Designing a minibinder against an Acinetobacter GNAT acetyltransferase

The chemical problem at this site is to satisfy exposed backbone hydrogen-bonding groups while covering a mixed surface of aromatic, aliphatic and charged side chains. The target is a GNAT family N-acetyltransferase from Acinetobacter, possibly a single domain of it, and the binder has 92 residues.

Target sequence: HKIIYRLIYTENGVVKGFLDGYLNPENNIAEIRAFYLLGEIQRKGVGRALFQKFYQCALNQGYAFIRLEVFNKNPSRFFYEKMGAKLTGEAELPEFGLGITELFYEWEL

Starting binder: MSIFNQFFFALERYRRRHPNVSDEELREAGREILEELLESSPEGSDEEVIDSESNSPDPFGIIETSSSGESLVDFLLIMLNLFVSGDLTPLV

All structures here are computed, and every verdict on whether binding rises, falls or holds comes from calculation, not measurement.

At the start, the binder's first strand pairs with the target's backbone at Arg6 and Ile8, and its C-terminal stretch pairs at Phe35, Leu37 and Gly39. Its N-terminal region and third helix lie against the target's Phe18, Tyr36, Phe71 and Phe96. Each round makes swaps in the binder and is compared with the best design so far. Swaps carry forward only where stated.

1. Threonine in place of Asn5, with phenylalanine in place of Leu88, is strongly disfavored by the calculation. Asn5 hydrogen-bonds to the target's Tyr36, whereas the shorter threonine touches the target's Phe71 instead. On the second strand, Leu88 covers the target's Tyr36, Leu37 and Leu38, but phenylalanine misses Leu37. The binder's Phe8 also leaves that tyrosine, so disruption around it is a plausible cause.

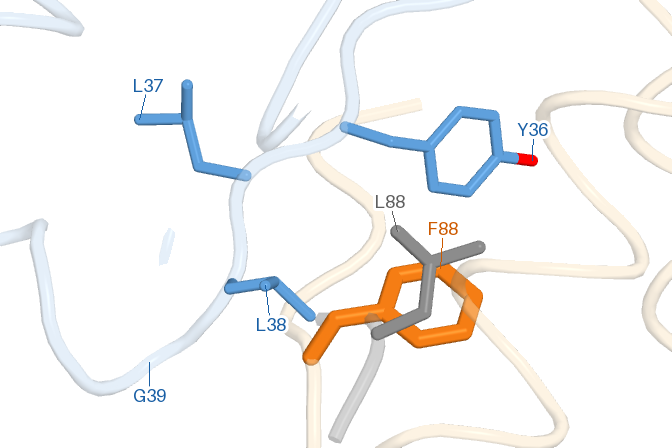
Phenylalanine in place of Leu88 beside the target's Tyr36, Leu37 and Leu38, with the old side chain gray, the new one orange and target residues blue. In every panel, a dashed line is a polar contact in that particular model; the text goes by what most predictions agree on, which may be fewer bonds.

2. With arginine in place of Thr89 and threonine in place of Val92, the modelled interface improves. Arg89 keeps the backbone bond to the target's Leu37 and adds contact with its Gly39. Threonine has valine's shape plus a hydroxyl, which may suit exposed backbone: it still touches the target's Ala34 and Phe35 and now hydrogen-bonds to the latter's backbone. Its own backbone switches from the target's Asn74 to Phe71. Both swaps carry forward.

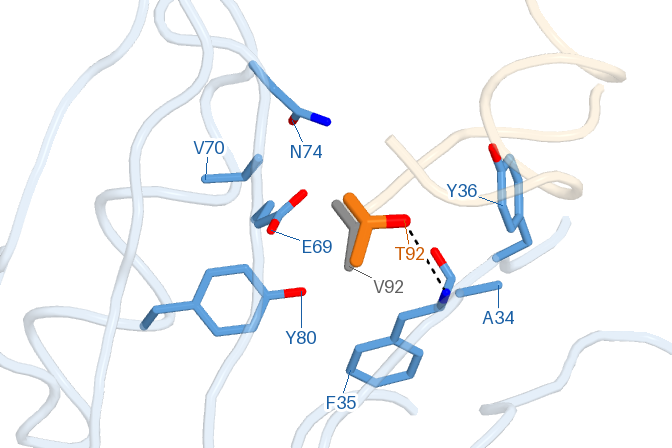
Threonine in place of Val92, near the target's Ala34, Phe35 and Asn74.

3. Aspartate in place of Leu72 and tyrosine in place of Leu82, both in the third helix, reduce predicted binding sharply. Leu72 only grazes the target's Arg6 and Arg33. Aspartate forms salt bridges with both, but also sits near the target's negatively charged Asp20. Tyr82 gives up leucine's contacts with the target's Phe18 and Leu38, lying against Val14 and Val15. Lost hydrophobic cover and charge repulsion may together outweigh the salt bridges.

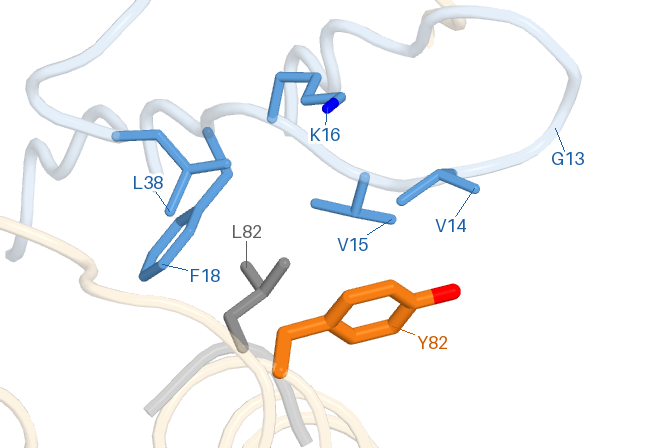
Tyrosine in place of Leu82, with the target's Val14, Val15, Phe18 and Leu38.

4. The design with glycine in place of Glu48 and methionine in place of Leu88 underperforms in silico. The loop at position 48 loses its backbone bond to the target's Ile4, perhaps because glycine makes it more flexible. Leu88 touches the target's Tyr36 and Leu38 in the best design so far, and unbranched methionine retains only the tyrosine.

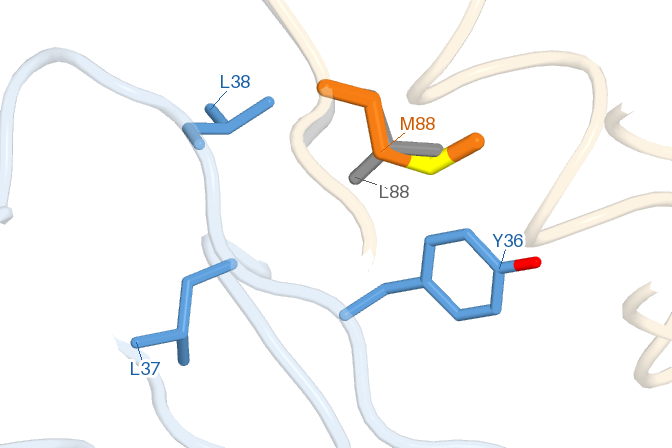
Methionine in place of Leu88, beside the target's Tyr36, Leu37 and Leu38.

5. Proline in place of Gly61 and valine in place of Pro90 make the modelled interface deteriorate. Locally little seems amiss: Pro61 turns a glancing contact with the target's Thr10 into a backbone hydrogen bond, and Val90 keeps proline's contacts with the target's Tyr36 and Asn74. However, the binder's Thr92 loses its bonds to the target's Phe35 and Phe71. Removing the rigid ring at position 90 may loosen the tail.

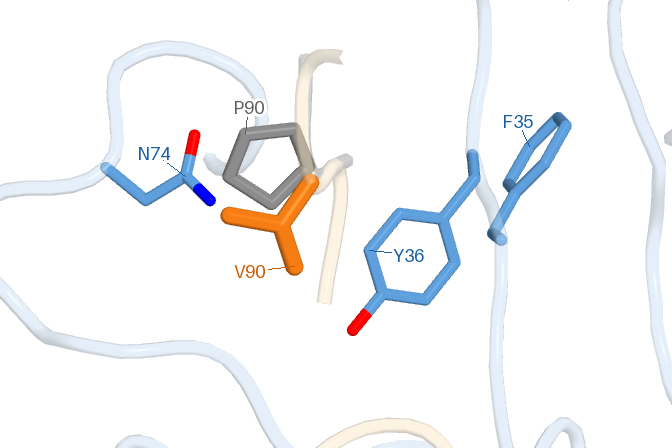
Valine in place of Pro90, near the target's Phe35, Tyr36 and Asn74.

6. Arginine in place of Asp46, together with glutamine in place of Glu47, leaves predicted binding essentially unchanged. Neither original loop residue engages the target consistently, and afterward Arg46 merely brushes the target's Tyr22. A backbone bond gained elsewhere comes with other contacts lost. Charge seems to matter little at this peripheral spot.

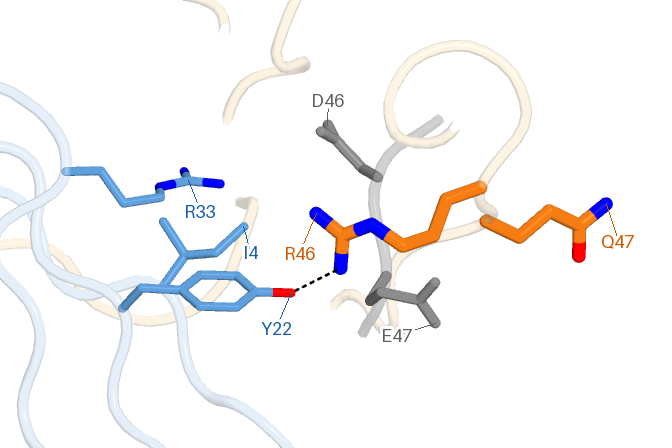
Arginine in place of Asp46 and glutamine in place of Glu47 near the target's Ile4, Tyr22 and Arg33, with the old binder laid onto the new pose.

7. Glutamate in place of Ile62 and threonine in place of Pro90 are disfavored by the calculation. Ile62, on the first strand, only skims the target's Ile8 and Tyr9 in the current model, and glutamate gains a backbone bond to the target's Thr10. Thr90 preserves proline's contacts, yet the binder's Thr92 comes away from the target's Ala34 and Phe35. Again the tail shifts when Pro90 goes, although the new charge could also contribute.

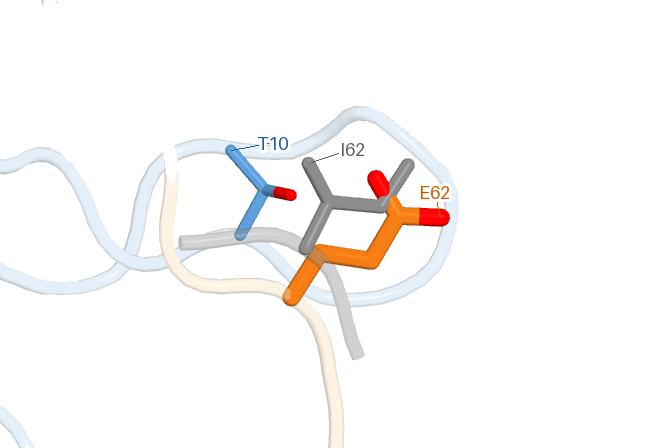
Glutamate in place of Ile62, beside the target's Thr10.

8. With glutamate in place of Met1 and isoleucine in place of Thr92, predicted binding is reduced. Methionine rests against the target's Phe71 and Phe96, while glutamate leaves those rings and hovers near its Leu93 and Glu102, probably a poor setting for an acid. Ile92 reaches the target's Leu68 and Tyr80, but has no hydroxyl for the bond to the target's Phe35 and loses contact with that residue.

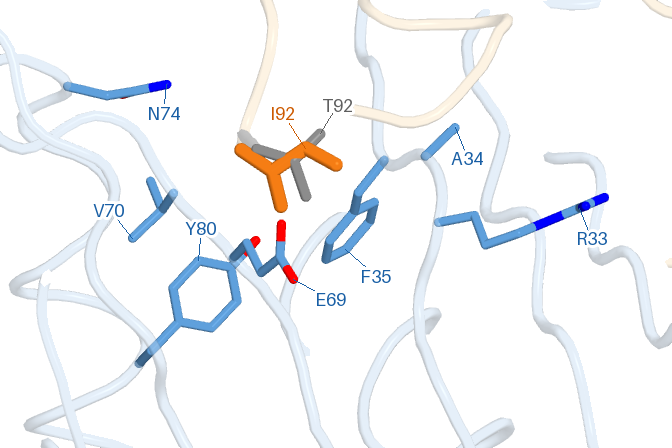
Isoleucine in place of Thr92, among the target's Ala34, Phe35 and Tyr80.

9. Methionine in place of Asn5, paired with glutamate in place of Met79, underperforms in silico. Met5 trades asparagine's hydrogen bond to the target's Tyr36 for contact with its Phe71. Glu79, in the third helix, supplies a new bond to that tyrosine and still touches the target's Phe18. Even so, putting a carboxylate against aromatic rings probably costs more in lost hydration than the bond repays.

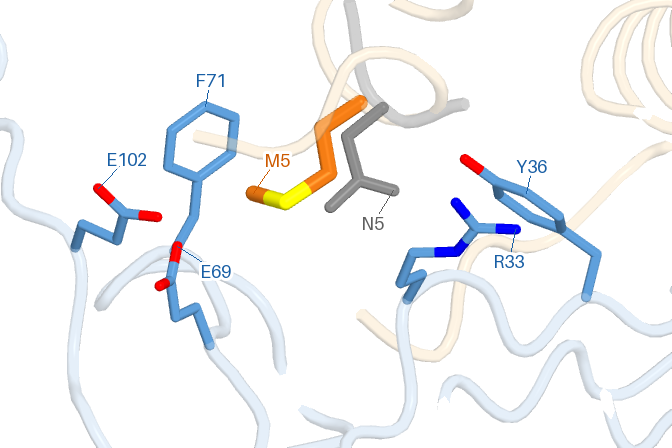
Methionine in place of Asn5, near the target's Tyr36, Glu69 and Phe71.

10. Given arginine in place of Glu70 and isoleucine in place of Leu88, the modelled interface deteriorates. Arg70 keeps the loop's backbone bond to the target's Arg6 and adds contact with its Ile8, though it brings a positive charge near that arginine. Ile88 holds the target's Tyr36 but loses Leu38, suggesting that side-chain shape matters here as well as hydrophobicity.

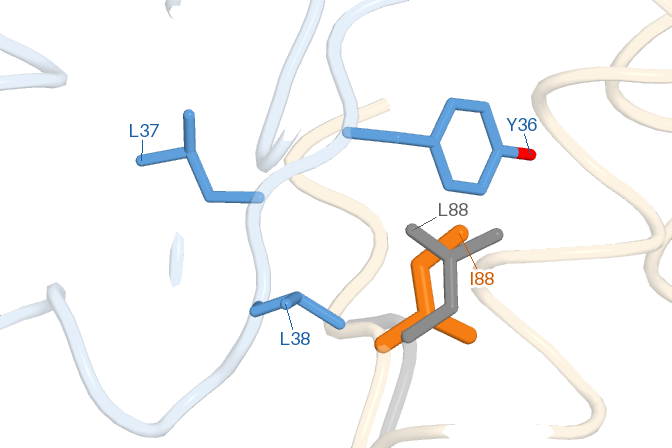
Isoleucine in place of Leu88, beside the target's Tyr36, Leu37 and Leu38.

11. Alanine in place of Asn5 and lysine in place of Leu82 reduce predicted binding. Alanine cannot make the side-chain bond to the target's Tyr36 and touches its Arg33 instead. Of leucine's partners on the target, Val15, Phe18 and Leu38, lysine keeps only the last, as might be expected of a charged residue on a nonpolar patch. The binder's Met1 also leaves the target's Phe71 and Phe96.

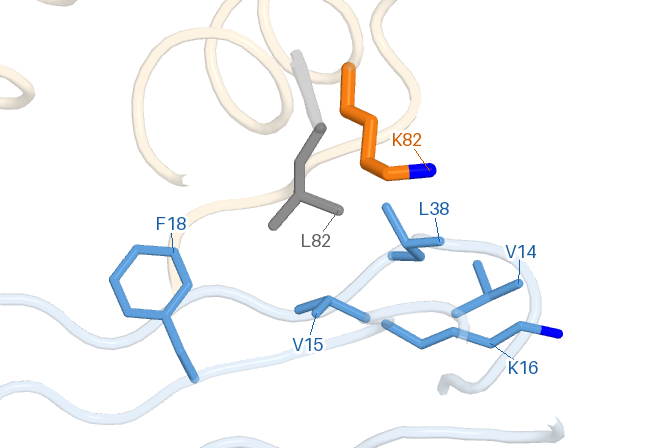
Lysine in place of Leu82, with the target's Val15, Phe18 and Leu38.

12. The combination of arginine in place of Ser71 and methionine in place of Leu88 is disfavored by the calculation. Serine has just a faint contact with the target's Arg6, and arginine finds no lasting partner. Met88 again touches the target's Tyr36 without its Leu38. Seeing the same loss alongside two different swaps points toward methionine as a liability, though it is not tested alone.

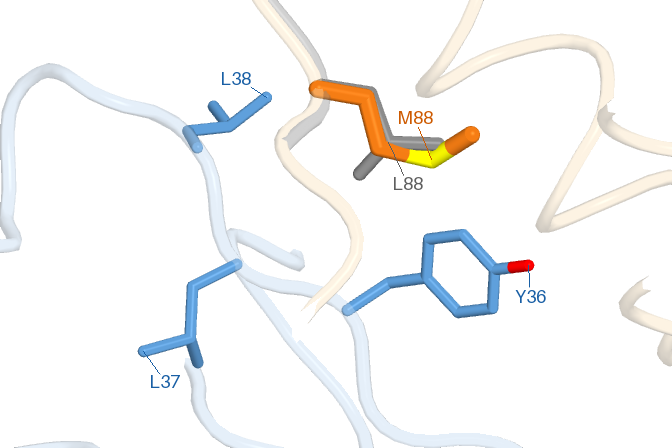
Methionine in place of Leu88, shown with the target's Tyr36 and Leu38.

13. With valine in place of Leu72 and alanine in place of Leu88, the design underperforms badly in silico. Valine is as marginal to the target's Arg6 and Arg33 as leucine, and alanine still touches the target's Tyr36 and Leu38, so these contacts do not explain the drop. Alanine presumably buries much less surface, and the binder's Asn5 also loses its bond to that tyrosine.

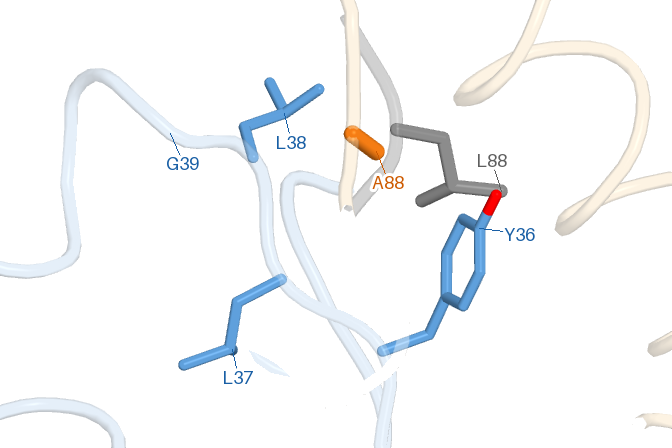
Alanine in place of Leu88, near the target's Tyr36, Leu37 and Leu38.

14. Tyrosine in place of Phe8 and tryptophan in place of Thr65 leave predicted binding about level. Tyr8 keeps an aromatic ring against the target's Tyr36. On the first strand, tryptophan replaces threonine's light touch on the target's Tyr5 and Arg6 with a backbone bond to Arg6 and packing against Arg6 and Ile8. The extra bulk appears tolerated, without a net benefit.

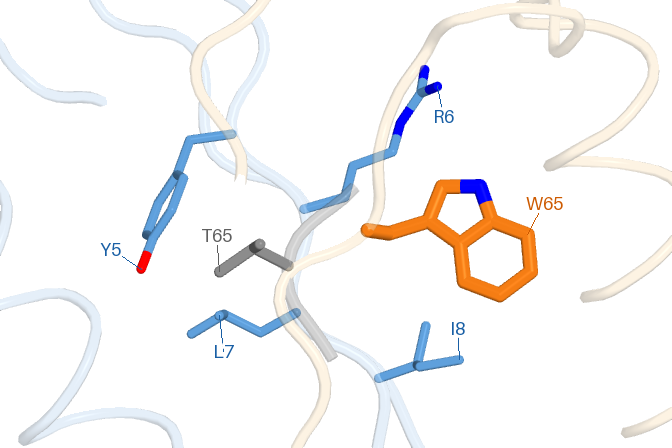
Tryptophan in place of Thr65, along the target's Tyr5, Arg6, Leu7 and Ile8.

15. With tryptophan in place of Phe9 and valine in place of Phe60, the modelled interface neither improves nor deteriorates appreciably. The larger ring at position 9 reaches the target's Phe71 as well as Phe96, while position 60 stays at the fringe near the target's Tyr9. The binder's Glu70 and Thr92 lose backbone bonds, which may offset the added aromatic contact.

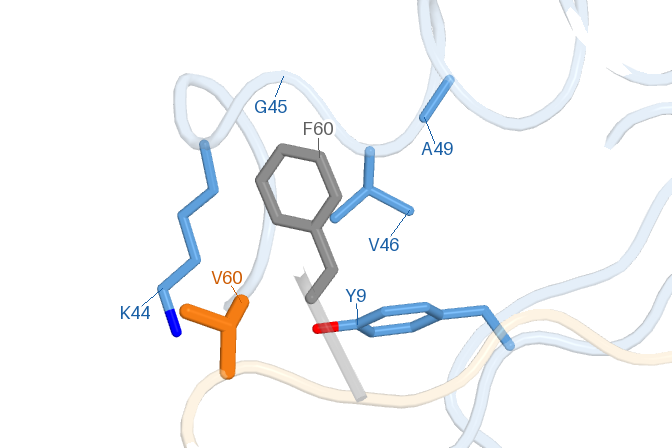
Valine in place of Phe60, near the target's Tyr9, Gly45 and Val46.

16. The design with proline in place of Met1 and isoleucine in place of Leu91 outperforms the best design so far in silico. Proline's nonpolar ring keeps the target's Phe71 and Phe96 and adds its Leu93 and Glu102. Ile91 retains leucine's contacts with the target's Phe35, Leu37 and Ser76, and packs against Phe79 and Tyr80, though a backbone bond to Tyr80 goes. The binder's Asn5 also gains a bond to the backbone of the target's Glu69. Fuller packing at both ends is a likely explanation, and both swaps carry forward.

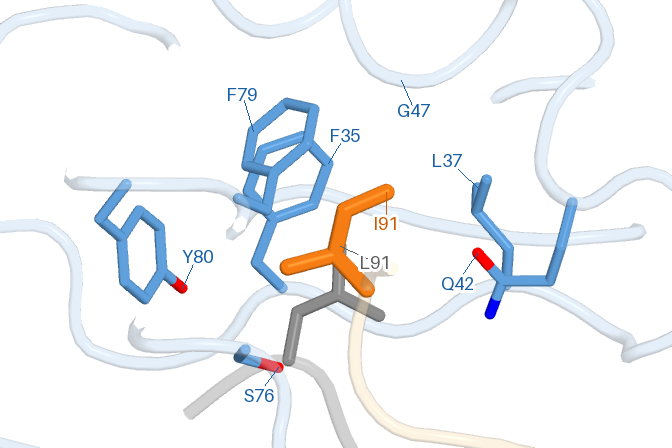
Isoleucine in place of Leu91, among the target's Phe35, Leu37, Ser76, Phe79 and Tyr80.

17. Valine in place of Glu53, with leucine back in place of Ile91, is disfavored by the calculation. Val53 gives a previously unengaged loop position contact with the target's Tyr5. Leu91 recovers the backbone bond to the target's Tyr80 but loses the packing against Phe79 and Tyr80, and the binder's Pro1 slips off the target's Phe71. This suggests isoleucine fits better, although the accompanying valine prevents a clean test.

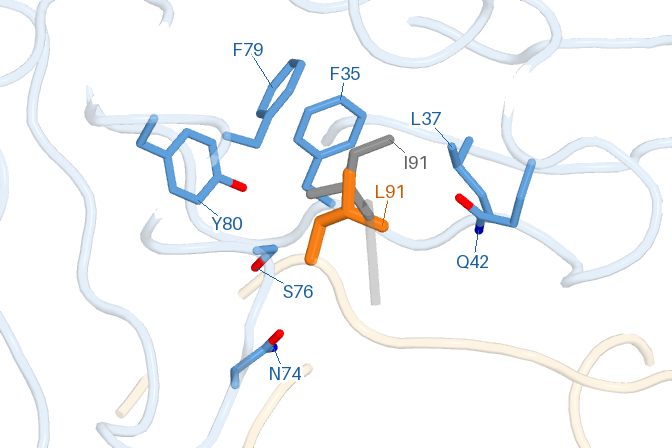
Leucine in place of Ile91, with the target's Phe35, Leu37, Phe79 and Tyr80.

The overall best design comes from round 16 and differs from the start by Pro1, Arg89, Ile91 and Thr92. Its predicted binding is greatly improved over the starting design, and its interface is modelled with confidence.

Final binder: PSIFNQFFFALERYRRRHPNVSDEELREAGREILEELLESSPEGSDEEVIDSESNSPDPFGIIETSSSGESLVDFLLIMLNLFVSGDLRPIT

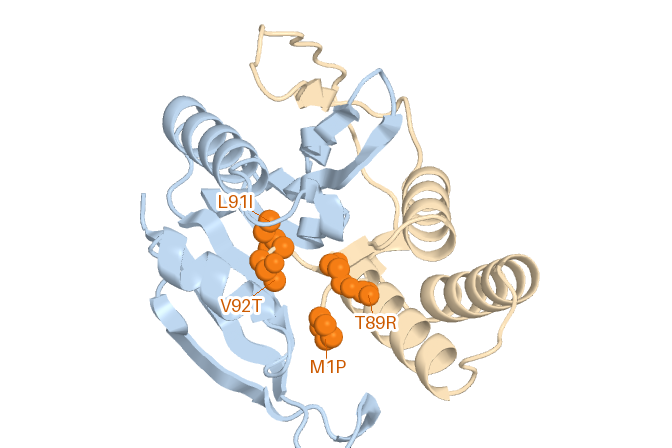
The whole final complex, with the target pale blue, the binder pale orange and side chains that differ from the start as orange spheres.

So what does this target want? Since the swaps come in pairs, preferences at single positions remain inferences. The predictions favor a binder that pairs with both stretches of target backbone, through binder positions 61, 63 and 65 on one side and 87, 89 and 91 on the other. Along the first, the binder's Ile62 covers the target's Leu7, Ala49 and Leu50 in the final model, and its Glu64 forms a salt bridge with the target's Lys53.

At the binder's tail, they favor leucine at 88, proline at 90, isoleucine at 91 and a small polar residue at 92. The final model moves Thr92 to a hydrogen bond with the target's Gln42, so its exact partner is uncertain. Around the target's Phe18 and Tyr36, they favor aromatic rings at binder positions 4, 8 and 75, nonpolar Met79 and Leu82, and Asn5 as a hydrogen-bonding partner for the tyrosine. The target's Phe71 and Phe96 suit a nonpolar residue at binder position 1 and an aromatic one at 9.

The predictions argue against charges at binder positions 1, 79 and 82, against reshaping Leu88, and against giving up hydrophobic cover for a salt bridge or an extra hydrogen bond.